User: The target is a SUI1 domain-containing protein from Pyramidobacter, possibly just one domain of it.

Its sequence is: MGLSREPARLSAKEPSRADAEPARDHALETAPLRLFLERKGRSGKNVTRLAGLPSGERSSRLVKELKQNLGCGAAIEEEDVFFQGDQRARLSKLLKDLGARNVKIV

The starting minibinder, 91 residues long, is: DRERRETRDDLRDLAFIMLWKNRDRIPERMFDRIWDAINNRDLSDRERLGYFRDWYDYFLDLLRRYGDDRRLRRRIEEFERFIDRFERLLQ

This is the structural model for those sequences.
């Protein structure tokens, strides 16, 4: 479904649209999501690690959506998701827009 | 070709996490060159493969110098599969 904006009409209908999706991701709402910045070298490359996503195909689809919205490389490794760059602020906002309620930048 | 673009994107993401996972076993200058090659959209696939082969050769050299290390051997095997996938993309 990608909402991405799928065709935007919109208006005061946005809250209604969110409520019209009966398959809300309840696991995402309660997941204790944590965003960590990892660095390599003194002025080196930055990577953002997202921890706390539940396992499963829904999280894999979510990662693809996050990757597409950020426009950066991303990969799942073990149980964490790694994004190129310092994406903490953008990820916090995107995750909250998607329904996450327990997102912290560490 | 849409399938080729998706395969290329997947391989770059795989290279990214392989590089990050091994960041402490790679000299900083080599790490930086490979990172830049992953992200440089102006490189051809053949040029990018060259950087990945340099990295692979470095890991092979580590294995020869420091003896049989099961974890390093496993990573080299993963790397060989990655290189094979990338080479098929060029064909």
């Amino acid at each position: 479904m990608g909402l991405s904006r799928e065709p935007a009409r919109l208006s005061a209908k946005e809250p209604s649209r969110a409520d019209a999706e009966p398959a809300r991701d309840h696991a995402l709402e309660t997941a204790p999501l944590r965003l960590f910045l990892e660095r390599k070298g003194r002025s080196g490359k930055n990577v953002t690690r997202l921890a706390g996503l539940p396992s499963g195909e829904r999280s894999s689809r979510l990662v693809k959506e996050l990757k597409q919205n950020l426009g950066c490389g991303a990969a799942i490794e073990e149980e964490d998701v790694f994004f190129q760059g310092d994406q903490r602020a953008r990820l916090s906002k995107l995750l909250k827009d998607l329904g996450a309620r327990n997102v912290k930048i560490v | 070709d849409r399938e080729r673009r998706e395969t290329r994107d997947d391989l770059r993401d795989l290279a990214f996490i392989m590089l990050w996972k091994n960041r402490d076993r790679i000299p900083e200058r080599m790490f930086d060159r490979i990172w830049d090659a992953i992200n440089n959209r102006d490189l051809s696939d053949r040029e990018r493969l060259g950087y990945f082969r340099d990295w692979y050769d470095y890991f092979l050299d580590l294995l020869r110098r420091y003896g049989d290390d099961r974890r390093l051997r496993r990573r080299i095997e993963e790397f060989e599969r990655f290189i094979d996938r990338f080479e098929r993309l060029l064909q």

What is the site like?

Reply: It is mostly strands and loops, with target V47, A74, A75 and F82 offering nonpolar surface among charged neighbors. The binder faces it with D13, F16, I17, W20, K21 and R23 on helix 1, and F31, W35 and N39 on helix 2. Structures and outcomes alike come from comparing computed predictions, not from measurement.

User: Does I17→K + F31→K + W35→L improve recognition of the target?

Reply: No, predicted recognition is far worse than the start's. Binder I17 originally rests on target A75, E77 and F82, while the two rings cover target K40, K45 and V47. The variant has no reliable placement, plausibly because it loses packing and brings positive charge toward lysines.

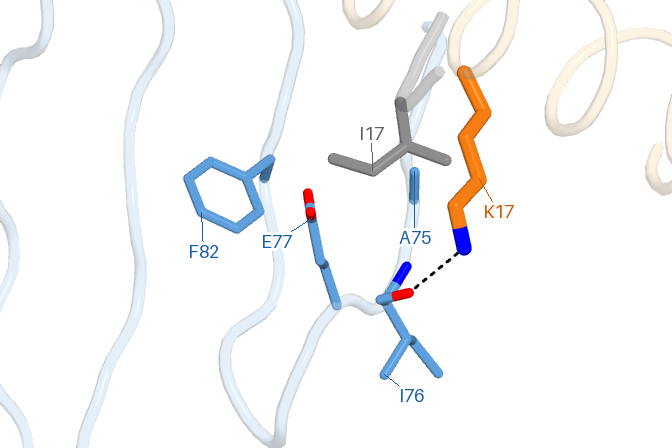
I17→K beside target A75, I76, E77 and F82, with the old side chain gray, the new one orange and target residues blue. The close-ups each come from a single predicted structure, whose polar contacts are dashed; the description keeps to bonds found in a majority of the models.

User: Will the target be bound less tightly after D13→N + K21→R + R23→K?

Reply: Yes, much less tightly, as modelled. Binder D13 pairs with target K67 and hydrogen-bonds to the target's A74 backbone; neutral asparagine does neither. Binder K23 also loses the salt bridge to target E38, whereas R21 keeps the one to target E77.

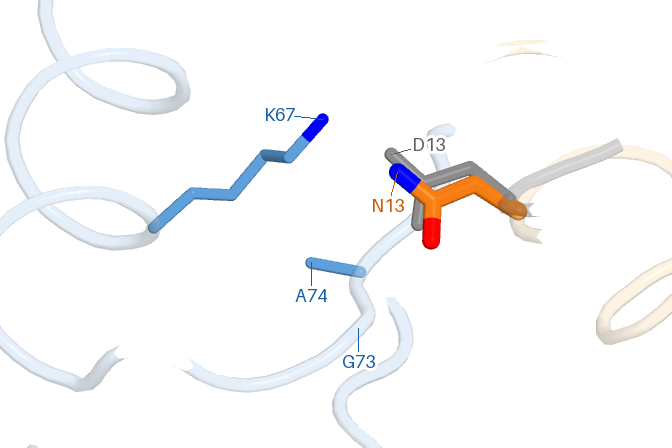
D13→N near target K67, G73 and A74.

User: Consider D9→Q + W35→E + D36→Y. Does it raise, lower or preserve binding?

Reply: It lowers predicted binding. Binder E35 gains a salt bridge with target K45 but gives up tryptophan's packing on target V47, and the binder shifts. The other swaps remove only glancing contacts. A charge pair may be a poor trade for that broad ring.

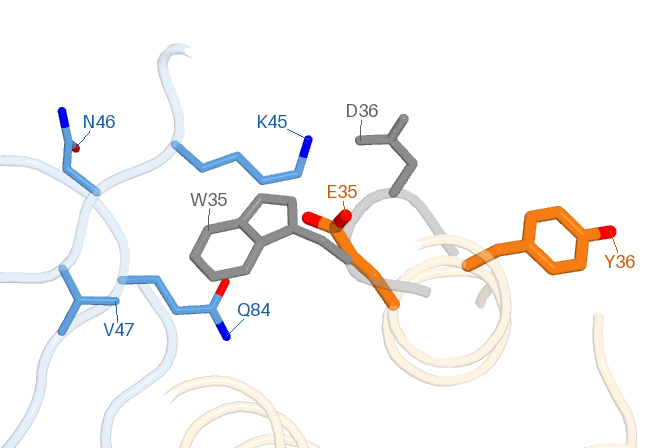
W35→E + D36→Y near target K45, V47 and Q84.

User: Is D13→K + E28→T + D36→Q worth pursuing?

Reply: No, it is predicted to bind far worse. No dependable arrangement emerges. Binder E28 and D36 only graze the target, so the likelier cause is a lysine facing target K67, turning attraction into repulsion.

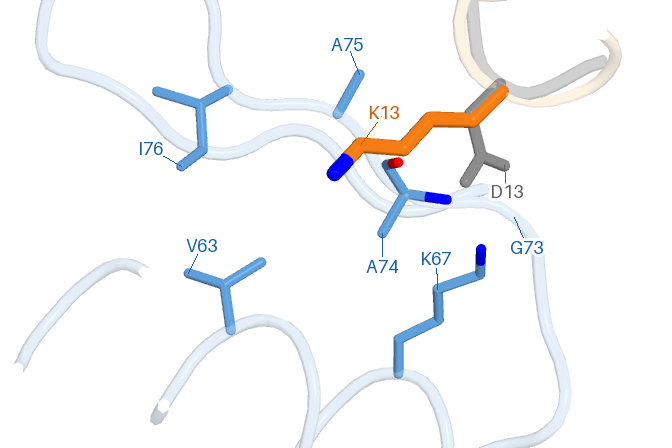
D13→K laid onto the earlier design's pose, near target K67 and A74.

User: What would you expect from D9→E + D13→L + W20→K?

Reply: Expect much weaker binding. Leucine cannot reproduce binder D13's polar bonds, and lysine lacks the W20 ring that spreads across target E38, R39, K40, V47 and F82. Where the variant would sit is uncertain.

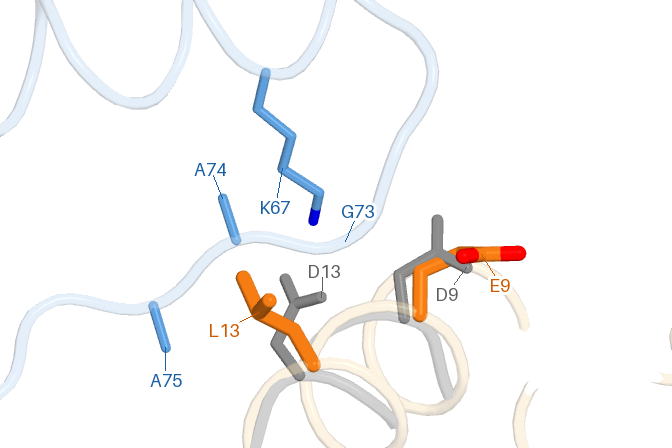
D13→L + D9→E laid onto the earlier design's pose, near target K67 and A74.

User: Does K21→D + W35→Y + N39→Q improve recognition?

Reply: No, modelled recognition worsens sharply. Binder K21's salt bridge with target E77 gives way to two neighboring negative charges. Binder Y35 finds backbone hydrogen bonds at target N46 and G85, but the pose moves and binder I17 leaves target E77 and F82. Repulsion and lost packing may outweigh the new bonds.

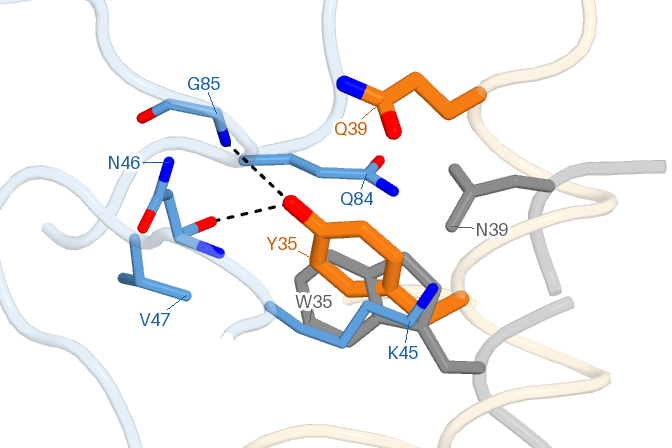
W35→Y + N39→Q near target K45, N46, Q84 and G85.

User: Will the target be held less tightly after D13→W + I26→F + E28→R?

Reply: Yes, far less tightly in the prediction. Binder W13 leans on target G73 and Q84 but lacks aspartate's polar bonds. Binder R28 meets target S43 and loop residue F26 brushes target K40, apparently too little compensation.

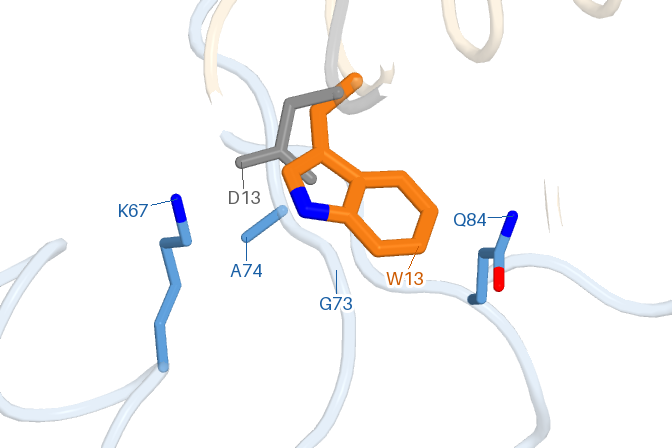
D13→W near target K67, G73, A74 and Q84.

User: Take F16→A + I26→L + F31→M. Does binding rise, fall or hold?

Reply: Predicted binding falls steeply. Binder F16 normally nests among target V47, A74, F82, F83 and Q84, a space alanine probably cannot fill. The ring against target K40 and K45 goes too, and no trustworthy placement remains.

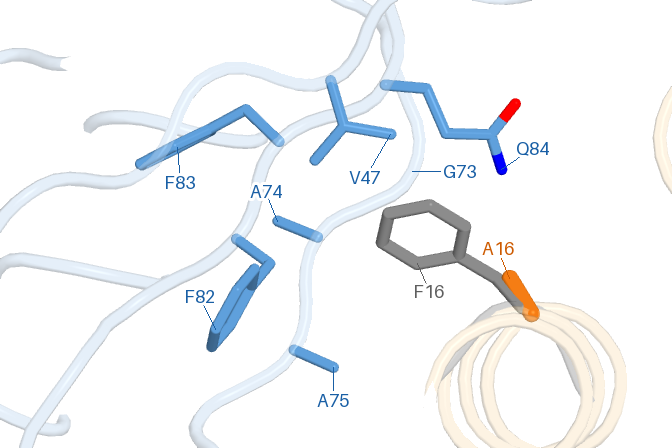
F16→A laid onto the earlier design's pose, near target V47, A74, F82 and Q84.

User: Is K21→Q + D24→S + I26→S worth pursuing?

Reply: No, computed binding is far worse. Glutamine removes the charge that pairs with target E77, while binder D24 and I26 have little target contact to lose. Serine might also loosen the binder's loop, but without a reliable pose the cause stays open.

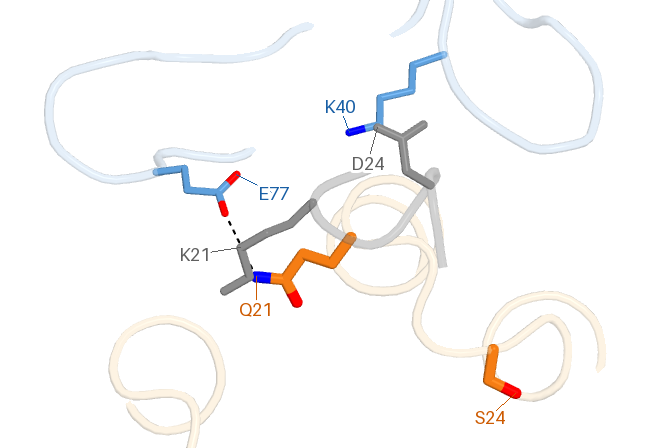
K21→Q + D24→S near target K40 and E77.

User: What would you expect from R12→K + E28→D + F31→Y?

Reply: Expect stronger binding. On helix 2, binder E28 only skims target G41 and R42, whereas the shorter D28 forms a salt bridge with target K40. Binder Y31 keeps the ring packing, reaches target S43 and hydrogen-bonds to the target's K45 backbone. Either gain might offset the polar bonds lost at target E38; binder position 12 has no steady contact. All three swaps carry forward into the best design so far.

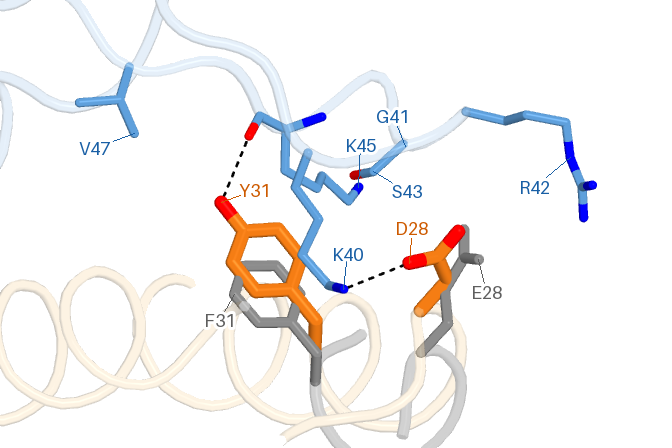
F31→Y + E28→D near target K40, S43 and K45.

User: Does adding D13→S + W20→F + R23→S improve recognition?

Reply: No, predicted recognition worsens. Binder S13 hydrogen-bonds to target K67 and the A74 backbone, but has no charge. Binder F20 still covers target V47 and F82 while losing target E38 and R39, and binder positions 23 and 28 lose their polar bonds to target K40. The smaller residues seem only partial substitutes.

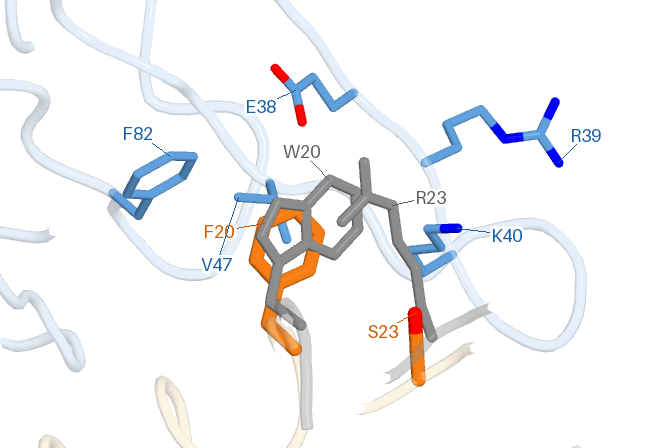
W20→F + R23→S near target E38, K40, V47 and F82.

User: Will the target be bound less tightly after F16→L + D32→E + N39→L?

Reply: Yes, modelled binding is much weaker. The swaps remove the ring against target V47 and F82, eliminate the amide bonding to target Q84, and lengthen the acid beside target S43. The variant's position is too uncertain to show new contacts.

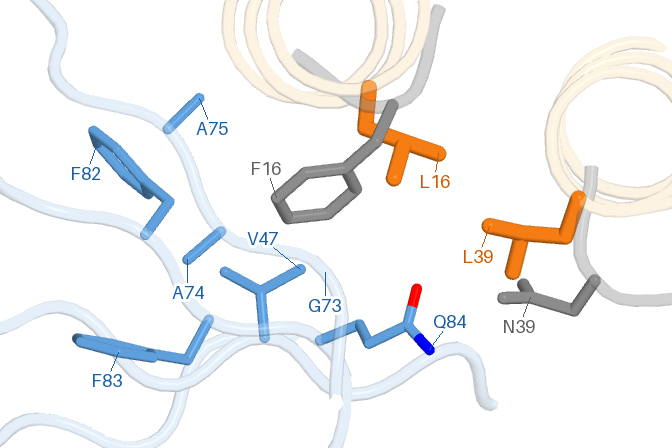
F16→L + N39→L near target V47, F82 and Q84.

User: Consider L11→A + Y31→F + R41→P. Does it raise, lower or preserve binding?

Reply: It raises predicted binding. Restored binder F31 loses tyrosine's hydrogen bond but still lies against target K40 and K45. Binder W20 regains its hydrogen bond to target E38, and binder K21 reaches target F82. Binder positions 11 and 41 make no steady target contact, so contacts explain little; proline might stiffen its loop. With all three swaps, this becomes the best design so far.

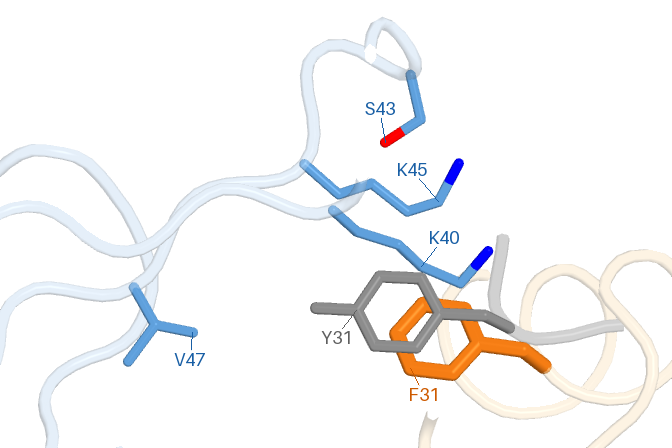
Y31→F near target K40, S43, K45 and V47.

User: Is F16→M + I17→H + K21→M worth pursuing from there?

Reply: No, it is expected to bind far worse. Binder M16 keeps target Q84 but loses target V47, A74 and F82, suggesting that a flexible chain fits less well than a flat ring. Binder H17 adds a hydrogen bond to target E77, while binder M21 loses touch with that acid.

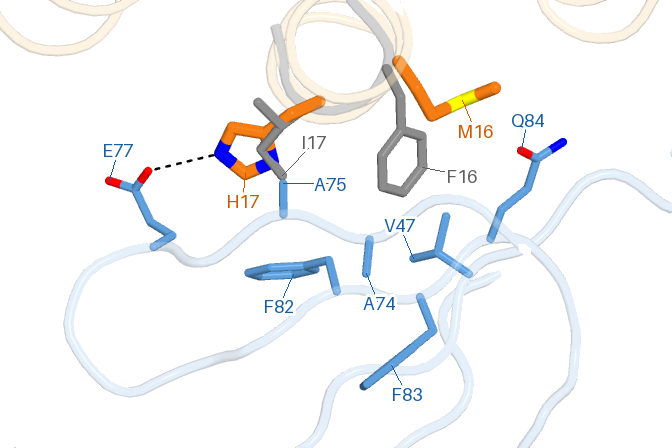
F16→M + I17→H near target V47, E77, F82 and Q84.

User: What would you expect from F16→L + I17→V + N39→Y?

Reply: Expect much weaker binding. Binder L16 hardly reaches target V47, F82 and Q84, although V17 keeps isoleucine's partners. Binder Y39 trades the hydrogen bond to target Q84 for packing, and salt bridges to target E38 and K40 vanish. Being hydrophobic seems insufficient at position 16.

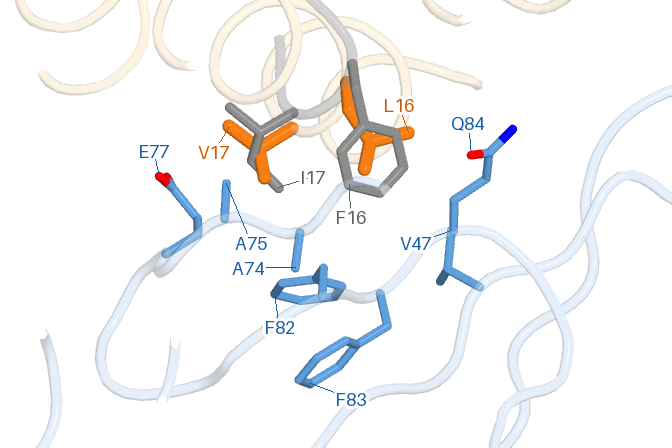
F16→L + I17→V near target V47, A75, F82 and Q84.

User: Does D13→N + F16→R + I17→L improve recognition?

Reply: No, computed recognition is far poorer. No convincing pose appears, perhaps because target K67 loses its charged partner while arginine brings a charge onto the nonpolar patch around target F82.

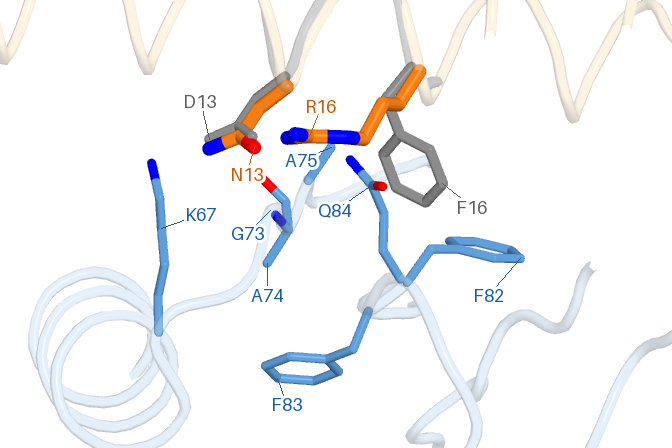
F16→R + D13→N laid onto the earlier design's pose, near target K67, A74 and F82.

User: Will the target be held less tightly after D13→E + I38→M + R75→N?

Reply: Yes, far less tightly, by prediction. Binder E13 keeps the salt bridge with target K67 but loses the bond to the target's A74 backbone, so length may matter alongside charge. On helix 4, binder R75 bonds to the target's I76 backbone and pairs with target E77; asparagine offers only a hydrogen bond to that acid. Binder position 38 stays marginal.

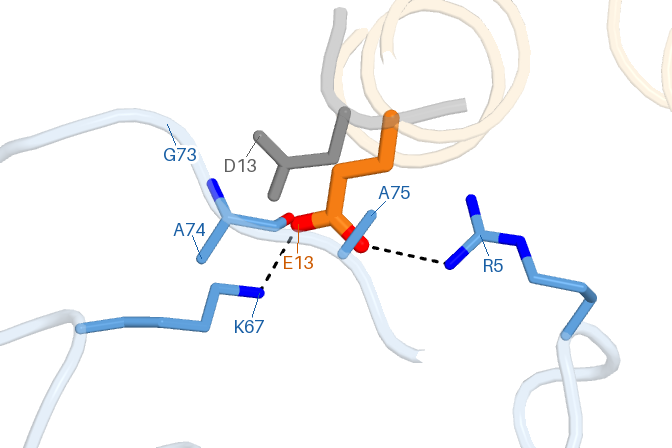
D13→E near target K67, G73 and A74.

User: Take D13→A + F31→I + D32→S. Does binding rise, fall or hold?

Reply: Predicted binding falls. Binder A13 and S32 lose the salt bridges to target K67 and K45 respectively, and binder I31 touches target K40 but no longer K45. Extra packing by binder F16, W20 and W35 may cushion those losses.

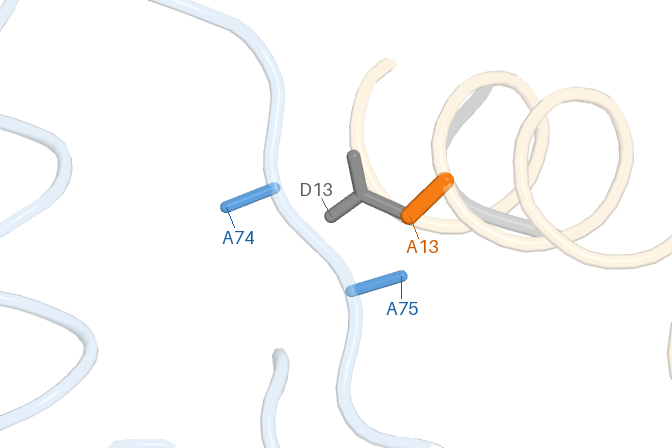
D13→A near target A74 and A75, with the old binder laid onto the new pose.

User: Which design is best overall, and what does this target want?

Reply: The best carries L11→A + R12→K + E28→D + R41→P and is predicted to bind far better than the start, with a confidently modelled interface.

Its sequence is: DRERRETRDDAKDLAFIMLWKNRDRIPDRMFDRIWDAINNPDLSDRERLGYFRDWYDYFLDLLRRYGDDRRLRRRIEEFERFIDRFERLLQ

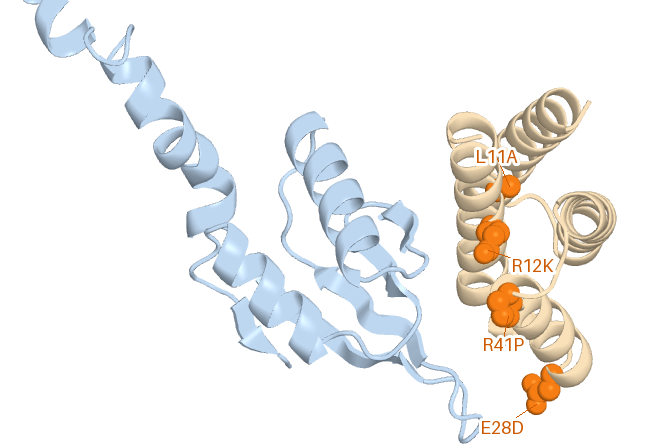
The whole final complex, with the target pale blue, the binder pale orange and side chains that differ from the start as orange spheres.

Because the swaps come in groups, individual roles are inferred. The predictions favor a nonpolar center on binder helix 1: phenylalanine at 16, a branched hydrophobic residue at 17 and tryptophan at 20, together covering target V47, A74, A75 and F82. On helix 2, they favor rings at 31 and 35 against target K40, K45 and V47, and a small amide at 39 for target Q84.

Around that center, they favor complementary charges. Aspartate at binder 13 suits both target K67 and the A74 backbone, and every design replacing it fares worse. Binder D28 and D32 meet target K40 and K45, binder R23 meets target E38, and binder K21, R71 and R75 face the acidic patch at target E77 and E78. The predictions argue against shrinking or charging the central aromatics, neutralizing or lengthening binder D13, and placing like charges opposite target K67 or E77.